The target is a FeoA domain protein from the Terrabacteria group, and the sequence used here may be just one domain of it. FeoA proteins are associated with bacterial ferrous iron uptake. The binding site spreads over several strands, their neighbouring loops and part of a helix, mixing hydrophobic side chains with polar and charged ones.

Target sequence: MQTNCVPLCDLRIGQSGIVHDIHECGNWQRRMLDLGFIEGTPVKAILHSPSGDPVAYEVRGSVIALRKEQSSQILVECEPVEEVVPTRSYVSGASLWR

The starting design, a 76-residue minibinder: QILPGESPAVARLRRAMRDFALEVRGSRRSLDELARRSVAFFRARGFILDGPFSPEQIRSWYSANMEAARRVLAAQ

Predicted starting complex, target first:
């Protein structure tokens, strides 16, 4: 039975997840752990760029912008987004700033 | 200072975006130069922007921040 996890980069703005694992090893993994991407830690996507890369995340009270190369290697157990129905808007900055 | 449903971290980001937009308002610098300056601006304020970033990534970051800042400034 596999854990139902997604890459961090797949979180939508306002969506939260719990860090499950970091796929890649080595010095990169240590860097991400130092930044606070530790198993069990809540993380939230708070700002997407127009290209979807990079994305700003909130983790442990800090704001960290990661490139897709990094965020695709961090696995999170995603929490359902509560049904708050903003207008479907591609300028999602309004939802972030609400 | 903190909007409904907004964490302190998000509030810090929103304020920094506003401050940067005001600082560069009316600048005659190129888009690429302003985009690079935005990275330095946020890093100086304790935001972690974990590079290296490609030129496209930097421009995309700048665009997201300026659009968000325009909305904040228009609301005030």
């Amino acid at each position: 039975m596999q854990t139902n996890c997604v890459p961090l980069c797949d979180l939508r703005i306002g969506q939260s997840g719990i860090v499950h694992d970091i796929h890649e090893c080595g010095n990169w993994q240590r860097r991400m752990l130092d930044l606070g991407f530790i198993e069990g830690t809540p993380v939230k996507a708070i700002l997407h760029s127009p290209s979807g890369d990079p994305v700003a995340y909130e983790v442990r009270g800090s704001v960290i912008a990661l490139r897709k190369e990094q965020s695709s290697q961090i696995l999170v157990e995603c929490e359902p987004v509560e049904e708050v129905v903003p207008t479907r808007s591609y300028v999602s900055g309004a939802s972030l700033w609400r | 200072q903190i909007l409904p449903g907004e964490s302190p971290a998000v509030a810090r980001l929103r304020r920094a975006m506003r401050d940067f937009a005001l600082e560069v308002r009316g600048s005659r610098r190129s888009l690429d130069e302003l985009a690079r300056r935005s990275v330095a601006f946020f890093r100086a304020r304790g935001f972690i922007l974990d590079g290296p970033f490609s030129p496209e990534q930097i421009r995309s970051w700048y665009s997201a921040n300026m659009e968000a800042a325009r909305r904040v400034l228009a609301a005030q």

All structures and binding effects described here are computed, not measured, and may be mistaken. Each round mutates the binder and compares the variant with the parent sequence, meaning the best design up to that point.

## Round 1: p.Leu13Gly

The p.Leu13Gly form of the binder is predicted to grip the target far less tightly. Leu13, in the binder's first helix, rests against a hydrophobic patch formed by target Ile46, Leu47 and Val63. The glycine variant cannot be placed reliably on the target, so its contacts are unknown. Removing the side chain probably leaves a gap, and glycine may also loosen the helix. Leu13 stays.

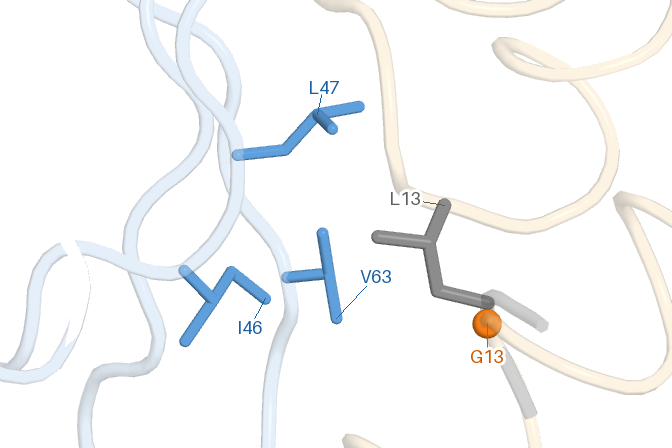
Close-up of p.Leu13Gly laid onto the parent's pose near target Ile46, Leu47 and Val63, with the old side chain in gray, the new in orange and target residues in blue. These views use one predicted model apiece and draw its polar contacts as dashes; the text counts only contacts that most of the models share.

## Round 2: p.Asn65Asp

The likely effect of p.Asn65Asp is that predicted binding gets much weaker. Asn65, in the binder's third helix, only grazes target Leu47, and the aspartate variant yields no dependable model of the complex. Such a marginal contact does not explain so large a loss, although a charge beside a hydrophobic surface could be costly. The mutation is dropped.

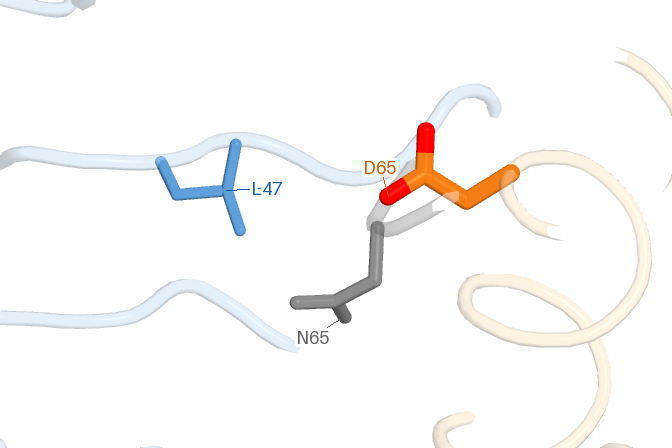
Close-up of p.Asn65Asp laid onto the parent's pose, with target Leu47.

## Round 3: p.Ser60Thr

With p.Ser60Thr, computed binding to the target moves downward. Ser60, in the binder's third helix, hydrogen-bonds to target Ser49 and Ser51, including the latter's backbone. Threonine leans against target Ser49 without making these bonds, and binder Ser63 loses contact with target Pro50. The extra methyl group may prevent a close fit to this target loop. Ser60 is retained.

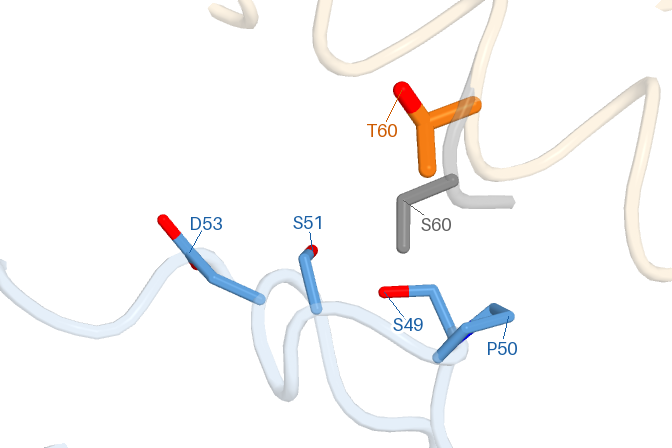
Close-up of p.Ser60Thr with target Ser49, Pro50, Ser51 and Asp53.

## Round 4: p.Asp50Glu

Predicted affinity following p.Asp50Glu, with the parent sequence as reference, increases. Asp50 lies in a binder loop, where it forms a salt bridge with target Arg31 and uses its backbone to hydrogen-bond to target Ala65 and Arg67. Glutamate preserves these links. It gives up a hydrogen bond to target Gln70 while still touching that residue, and now also lies against target Arg31, Met32 and Leu66. The added methylene seems to let the side chain cover more surface while keeping its charge paired. Glu50 enters the parent sequence.

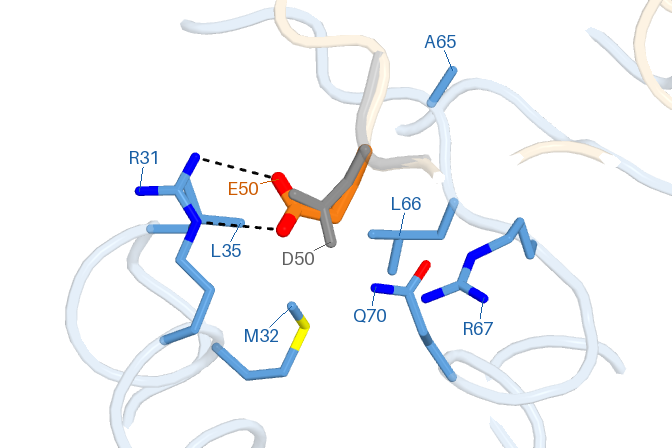
Close-up of p.Asp50Glu with target Arg31, Met32, Ala65, Leu66, Arg67 and Gln70.

## Round 5: p.Val10Tyr + p.Asn65Phe

The p.Val10Tyr + p.Asn65Phe form is expected to hold the target less tightly. In the binder's first helix, Tyr10 touches target Ile46 as valine does, while in the third, Phe65 makes fuller contact with target Leu47 than asparagine. The rings add bulk without finding new partners, but the contacts do not reveal which mutation is responsible. Neither is kept.

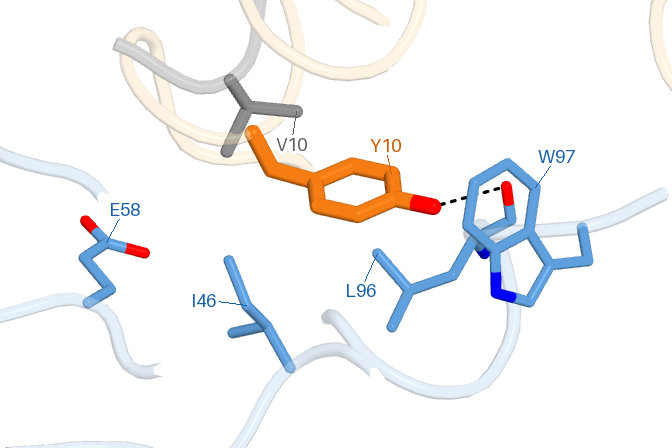
Close-up of p.Val10Tyr with target Ile46, Glu58, Leu96 and Trp97.

## Round 6: p.Leu49Tyr + p.Asn65Phe

The modelled effect of p.Leu49Tyr + p.Asn65Phe is that binding gets much weaker. At binder loop position 49, tyrosine only brushes target Ala65, as leucine does, and binder Phe65 again meets target Leu47.

The surrounding interface shifts. Binder Glu50 loses its backbone hydrogen bond to target Arg67 and its contact with target Gln70, and binder Gln57 no longer packs against target Asp53. New contacts with target Leu35, His48 and Ala65 apparently fail to compensate. The rings may alter how the binder sits, though their separate effects are unresolved. Both are dropped.

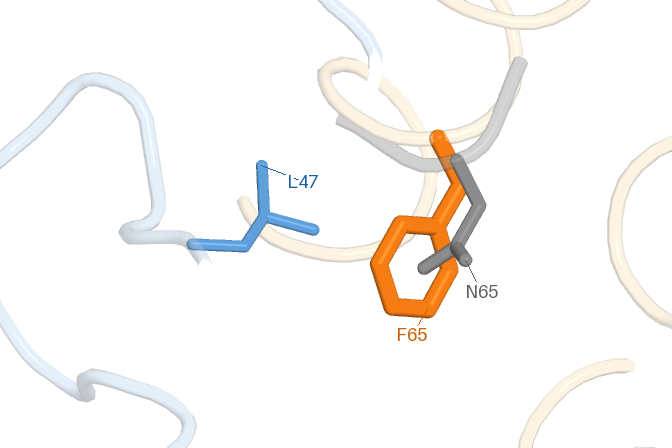
Close-up of p.Asn65Phe with target Leu47, the old binder laid onto the new pose.

## Round 7: p.Glu50Leu

For p.Glu50Leu, the predicted direction of binding is downward. Leucine keeps the binder loop's contacts with target Met32, Leu66 and Gln70 and its backbone pairing with target Ala65. The salt bridge to target Arg31 disappears, as do the backbone hydrogen bonds from binder positions 50 and 51 to target Arg67. Hydrophobic contact alone appears insufficient here, probably because the target's Arg31 favors a polar partner. Glu50 remains.

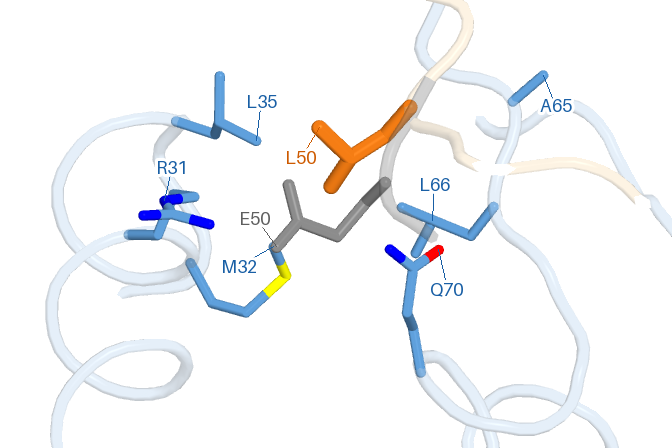
Close-up of p.Glu50Leu with target Arg31, Met32, Ala65, Leu66 and Gln70.

## Round 8: p.Leu49Phe

Computed affinity after p.Leu49Phe decreases relative to the parent sequence. Phenylalanine in this binder loop settles against target Ala65, which leucine scarcely reaches, and binder Phe53 gains contact with the same residue. These additions do not account for the loss, and they show that more contact need not make a better design. Leu49 stays.

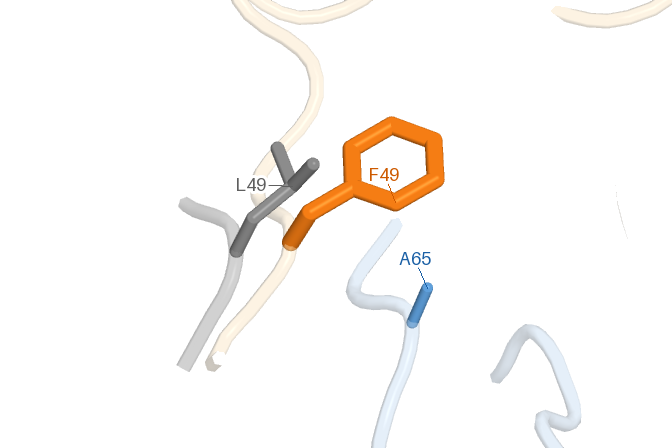
Close-up of p.Leu49Phe with target Ala65.

## Round 9: p.Gln57Val

The p.Gln57Val form is predicted to grip the target far less tightly. From the binder's third helix, Gln57 hydrogen-bonds to target Asp53 and Glu69 and lies along target Asp53, Pro54 and Arg67. Valine retains only the arginine contact. Binder Glu50 and Gly51 also lose their backbone bonds to target Arg67, and Glu50 parts from target Gln70, while binder Arg18 picks up target Trp97. A short, nonpolar side chain seems unable to span this polar region or support the neighbouring binder loop. Gln57 is retained.

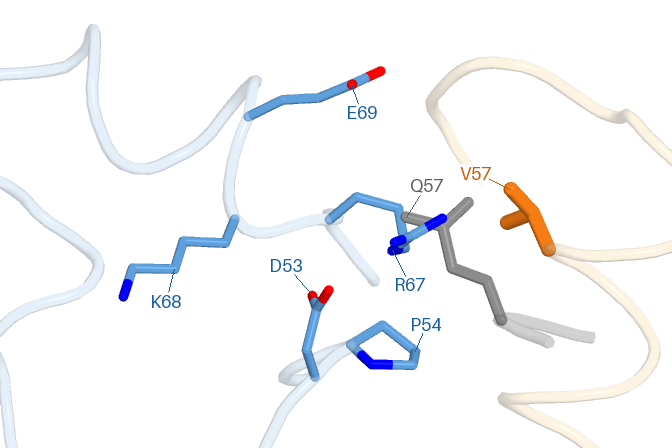
Close-up of p.Gln57Val with target Asp53, Pro54, Arg67, Lys68 and Glu69.

## Round 10: p.Ala9Tyr

The expected effect of p.Ala9Tyr is that binding gets much weaker. Ala9, in the binder's first helix, sits against target Glu58. With tyrosine, no trustworthy bound arrangement emerges. A plausible reading is that a space suited to a methyl group cannot take an aromatic ring. The parent sequence keeps Ala9.

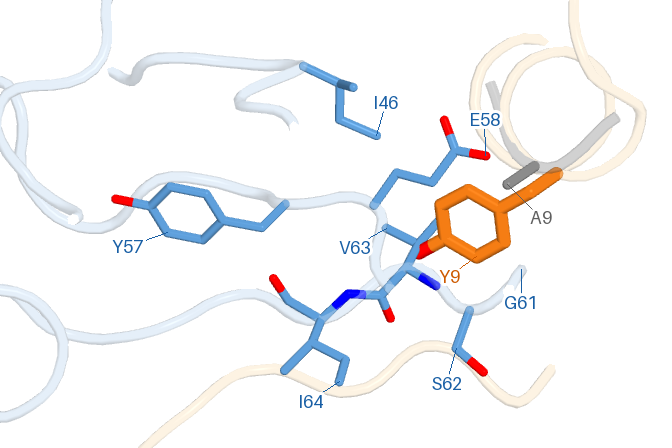
Close-up of p.Ala9Tyr laid onto the parent's pose, with target Ile46, Glu58, Gly61, Ser62 and Val63.

## Round 11: p.Gly51Leu

With p.Gly51Leu, predicted binding shows no clear movement either way. The backbone of Gly51, in the binder loop, hydrogen-bonds to target Arg67, whereas leucine only skims that residue. The bond between binder Gln57 and target Glu69 is also lost. Neither interaction appears essential in this setting, but the mutation offers no advantage and is not carried forward.

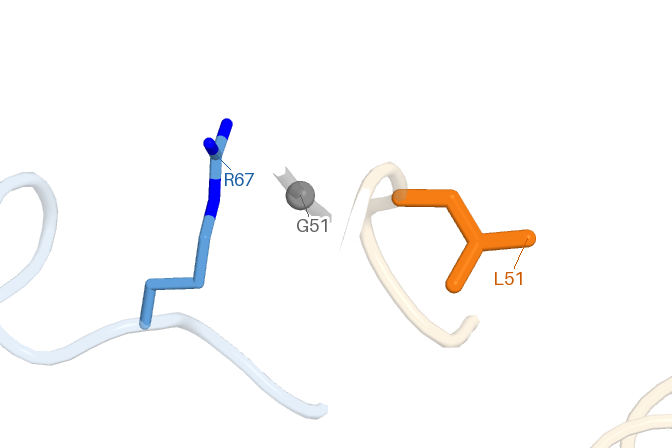
Close-up of p.Gly51Leu with target Arg67.

## Round 12: p.Val10Thr

Modelled affinity following p.Val10Thr is roughly maintained. Valine in the binder's first helix touches target Ile46, while the similarly shaped threonine instead hydrogen-bonds to target Glu58. Trading a small hydrophobic contact for a polar one seems to come out about even. Val10 stays in the parent sequence.

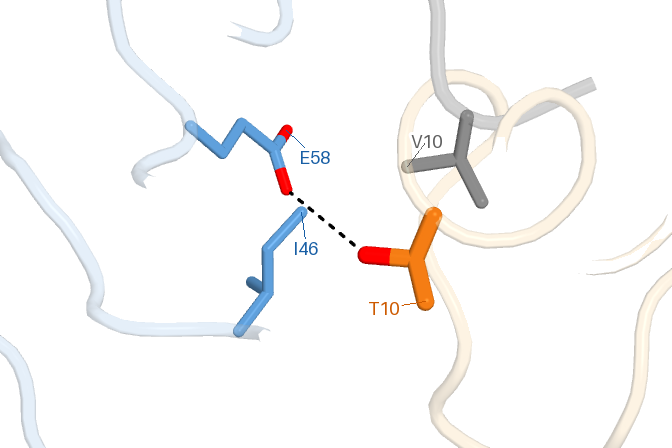
Close-up of p.Val10Thr with target Ile46 and Glu58.

## Round 13: p.Leu13Tyr + p.Glu50Asn

The p.Leu13Tyr + p.Glu50Asn form is computed to hold the target less tightly. Binder Tyr13 contacts target Val63 in place of Ile46 and Leu47, and the first helix appears to shift. Binder Ala9 moves from target Glu58 to Ser62, binder Val10 and Arg14 gain target Glu58 and Trp97 respectively, and binder Arg12 loses its bond to the backbone of target Gly61. Binder Trp61 also leaves target Leu47.

In the binder loop, Asn50 hydrogen-bonds to target Arg31 and Gln70, but lacks the salt bridge, the contact with target Met32 and the backbone bond to target Arg67. Either the bulkier helix residue or the shorter loop residue could be responsible. Neither is kept.

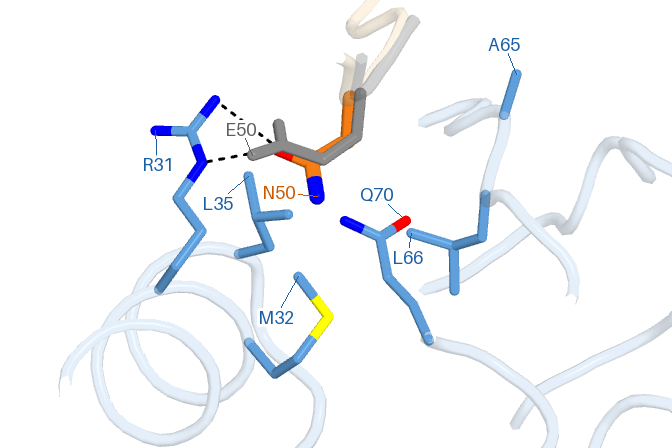
Close-up of p.Glu50Asn with target Arg31, Met32, Ala65, Leu66 and Gln70.

## Round 14: p.Val10Glu + p.Ala69Gly

The predicted effect of p.Val10Glu + p.Ala69Gly is that binding gets stronger. Binder Glu10 preserves valine's contact with target Ile46 and adds a salt bridge to target Lys44, despite lying near the like charge of target Glu58. Position 69, in the binder's third helix, has no consistent target contact as alanine or glycine. The salt bridge is a plausible contributor, but neither mutation is tested alone, so the gain belongs to the pair. Both enter the parent sequence.

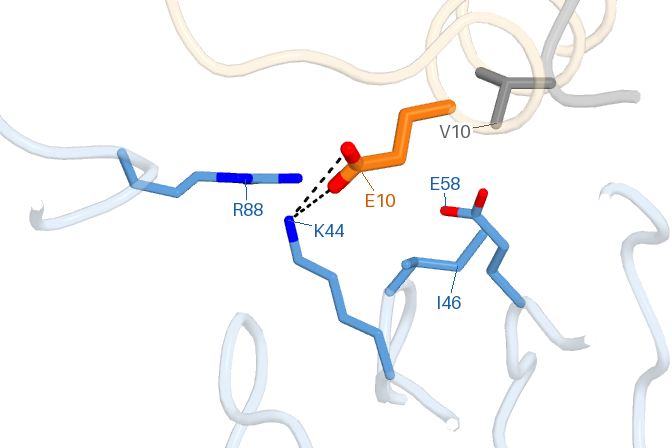
Close-up of p.Val10Glu with target Lys44, Ile46, Glu58 and Arg88.

## Round 15: p.Gly5Asp + p.Glu10Asp

For p.Gly5Asp + p.Glu10Asp, modelled binding moves downward. Position 5, in a loop near the binder's N-terminus, makes no lasting target contact before or after. Binder Asp10 still pairs with target Lys44 and remains near target Glu58, but no longer reaches target Ile46. This suggests that length matters alongside charge, although an indirect effect of the loop mutation cannot be excluded. Both are dropped.

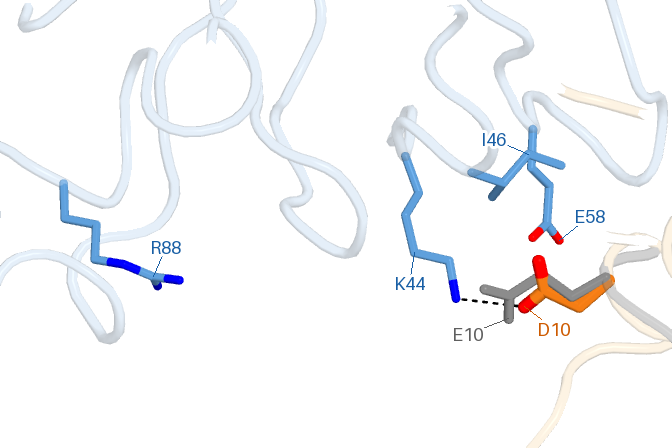
Close-up of p.Glu10Asp with target Lys44, Ile46, Glu58 and Arg88.

## Round 16: p.Glu50Gln

Predicted affinity after p.Glu50Gln stays about level with that of the parent sequence. Glutamine in the binder loop preserves the contacts with target Arg31, Met32, Leu35 and Leu66 and the backbone pairing with target Ala65. A hydrogen bond replaces the salt bridge to target Arg31, and the backbone bonds from binder positions 50 and 51 to target Arg67 are lost. Taken with the aspartate, leucine and asparagine variants, this suggests that reach and a polar tip matter more than formal charge. Glu50 is retained.

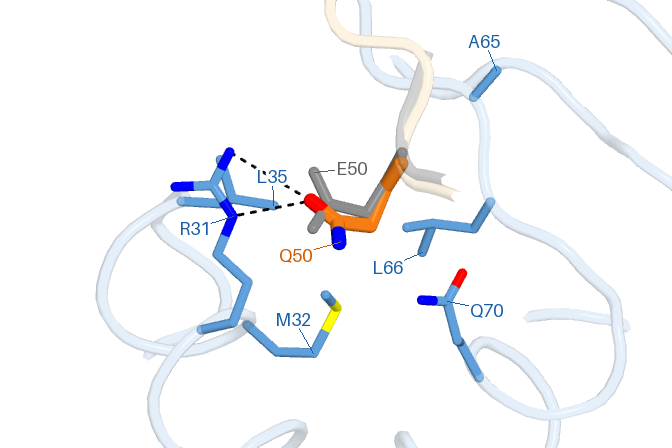
Close-up of p.Glu50Gln with target Arg31, Met32, Leu35, Ala65 and Leu66.

## Round 17: p.Met17Gln

The p.Met17Gln form is predicted to grip the target more tightly. Met17, in the binder's first helix, rests on target Leu47, which glutamine hardly contacts. Binder Leu13 also loses that residue, and hydrogen bonds from binder Pro52 to target Arg67 and from binder Gln57 to target Glu69 disappear. These losses do not explain the improvement, though a polar residue might suit a partly exposed helix position. Gln17 enters the parent sequence.

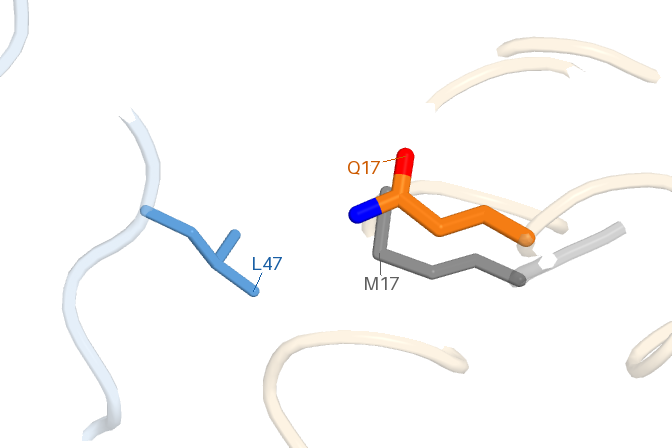
Close-up of p.Met17Gln with target Leu47.

## Round 18: p.Ile48Trp + p.Ala64Phe

The computed effect of p.Ile48Trp + p.Ala64Phe is that binding gets much weaker. In the binder loop, Trp48 keeps isoleucine's contacts with target Leu35 and Ile64 and its backbone pairing with target Val63 and Ala65. In the binder's third helix, Phe64 adds target His48 to the existing contacts with target Leu47 and Ser49.

Binder Pro52 regains its bond to target Arg67, but binder Ser60 loses its hydrogen bonds to target Ser49 and Ser51. A ring one helical turn from Ser60 could push that target loop away, although the tryptophan may share the responsibility. Neither mutation is kept.

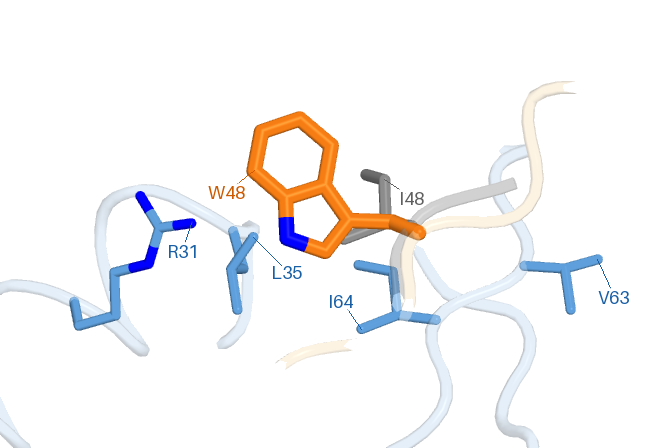
Close-up of p.Ile48Trp with target Arg31, Leu35, Val63 and Ile64.

## The final design

The best design overall is the round 17 variant, which carries p.Val10Glu + p.Met17Gln + p.Asp50Glu + p.Ala69Gly. It is predicted to bind far better than the starting design, and its interface is modelled with confidence.

Final sequence: QILPGESPAEARLRRAQRDFALEVRGSRRSLDELARRSVAFFRARGFILEGPFSPEQIRSWYSANMEAGRRVLAAQ

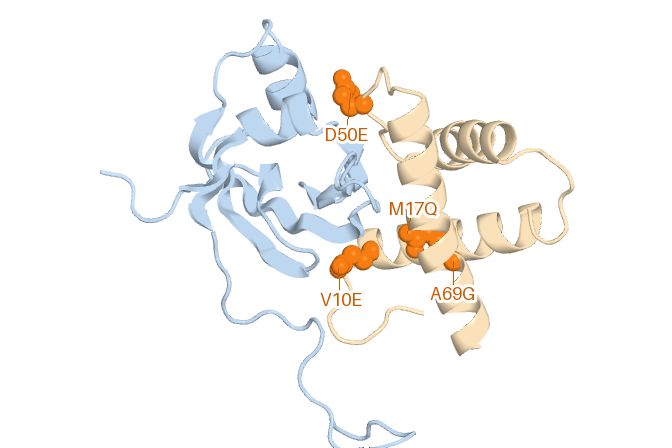
The whole final complex, with the target in pale blue, the binder in pale orange and side chains that differ from the start as orange spheres.

## What this target wants from a binder

The predictions favor a binder loop whose backbone, at positions 48 and 50, pairs with the target strand at Val63 and Ala65. Binder Phe47, Ile48 and Phe53 supply hydrophobic contact around it. Position 50 does best with glutamate or glutamine, long enough to cover target Met32 and Leu66 and polar enough to engage target Arg31.

In the binder's first helix, they favor a small residue at position 9 and leucine at 13, against target Ile46. Glutamate at 10 reaches both target Lys44 and Ile46, though its benefit is seen only together with binder Gly69. Glutamine is preferred to methionine at 17, for reasons that remain unclear.

In the binder's third helix, the favored arrangement has a long, polar Gln57 bonded to target Asp53 and a small Ser60 bonded to target Ser49 and Ser51. Binder Trp61 and Ala64 cover target Leu47.

The predictions argue against glycine at binder position 13, a large ring at 9 or 49, threonine at 60, aspartate at 65 and nonpolar replacements at 50 or 57. Aromatic residues at 10, 13, 48, 64 and 65 also fare poorly, but are tested only in pairs. Overall, the models favor side chains matched to the target in length and polarity over added bulk.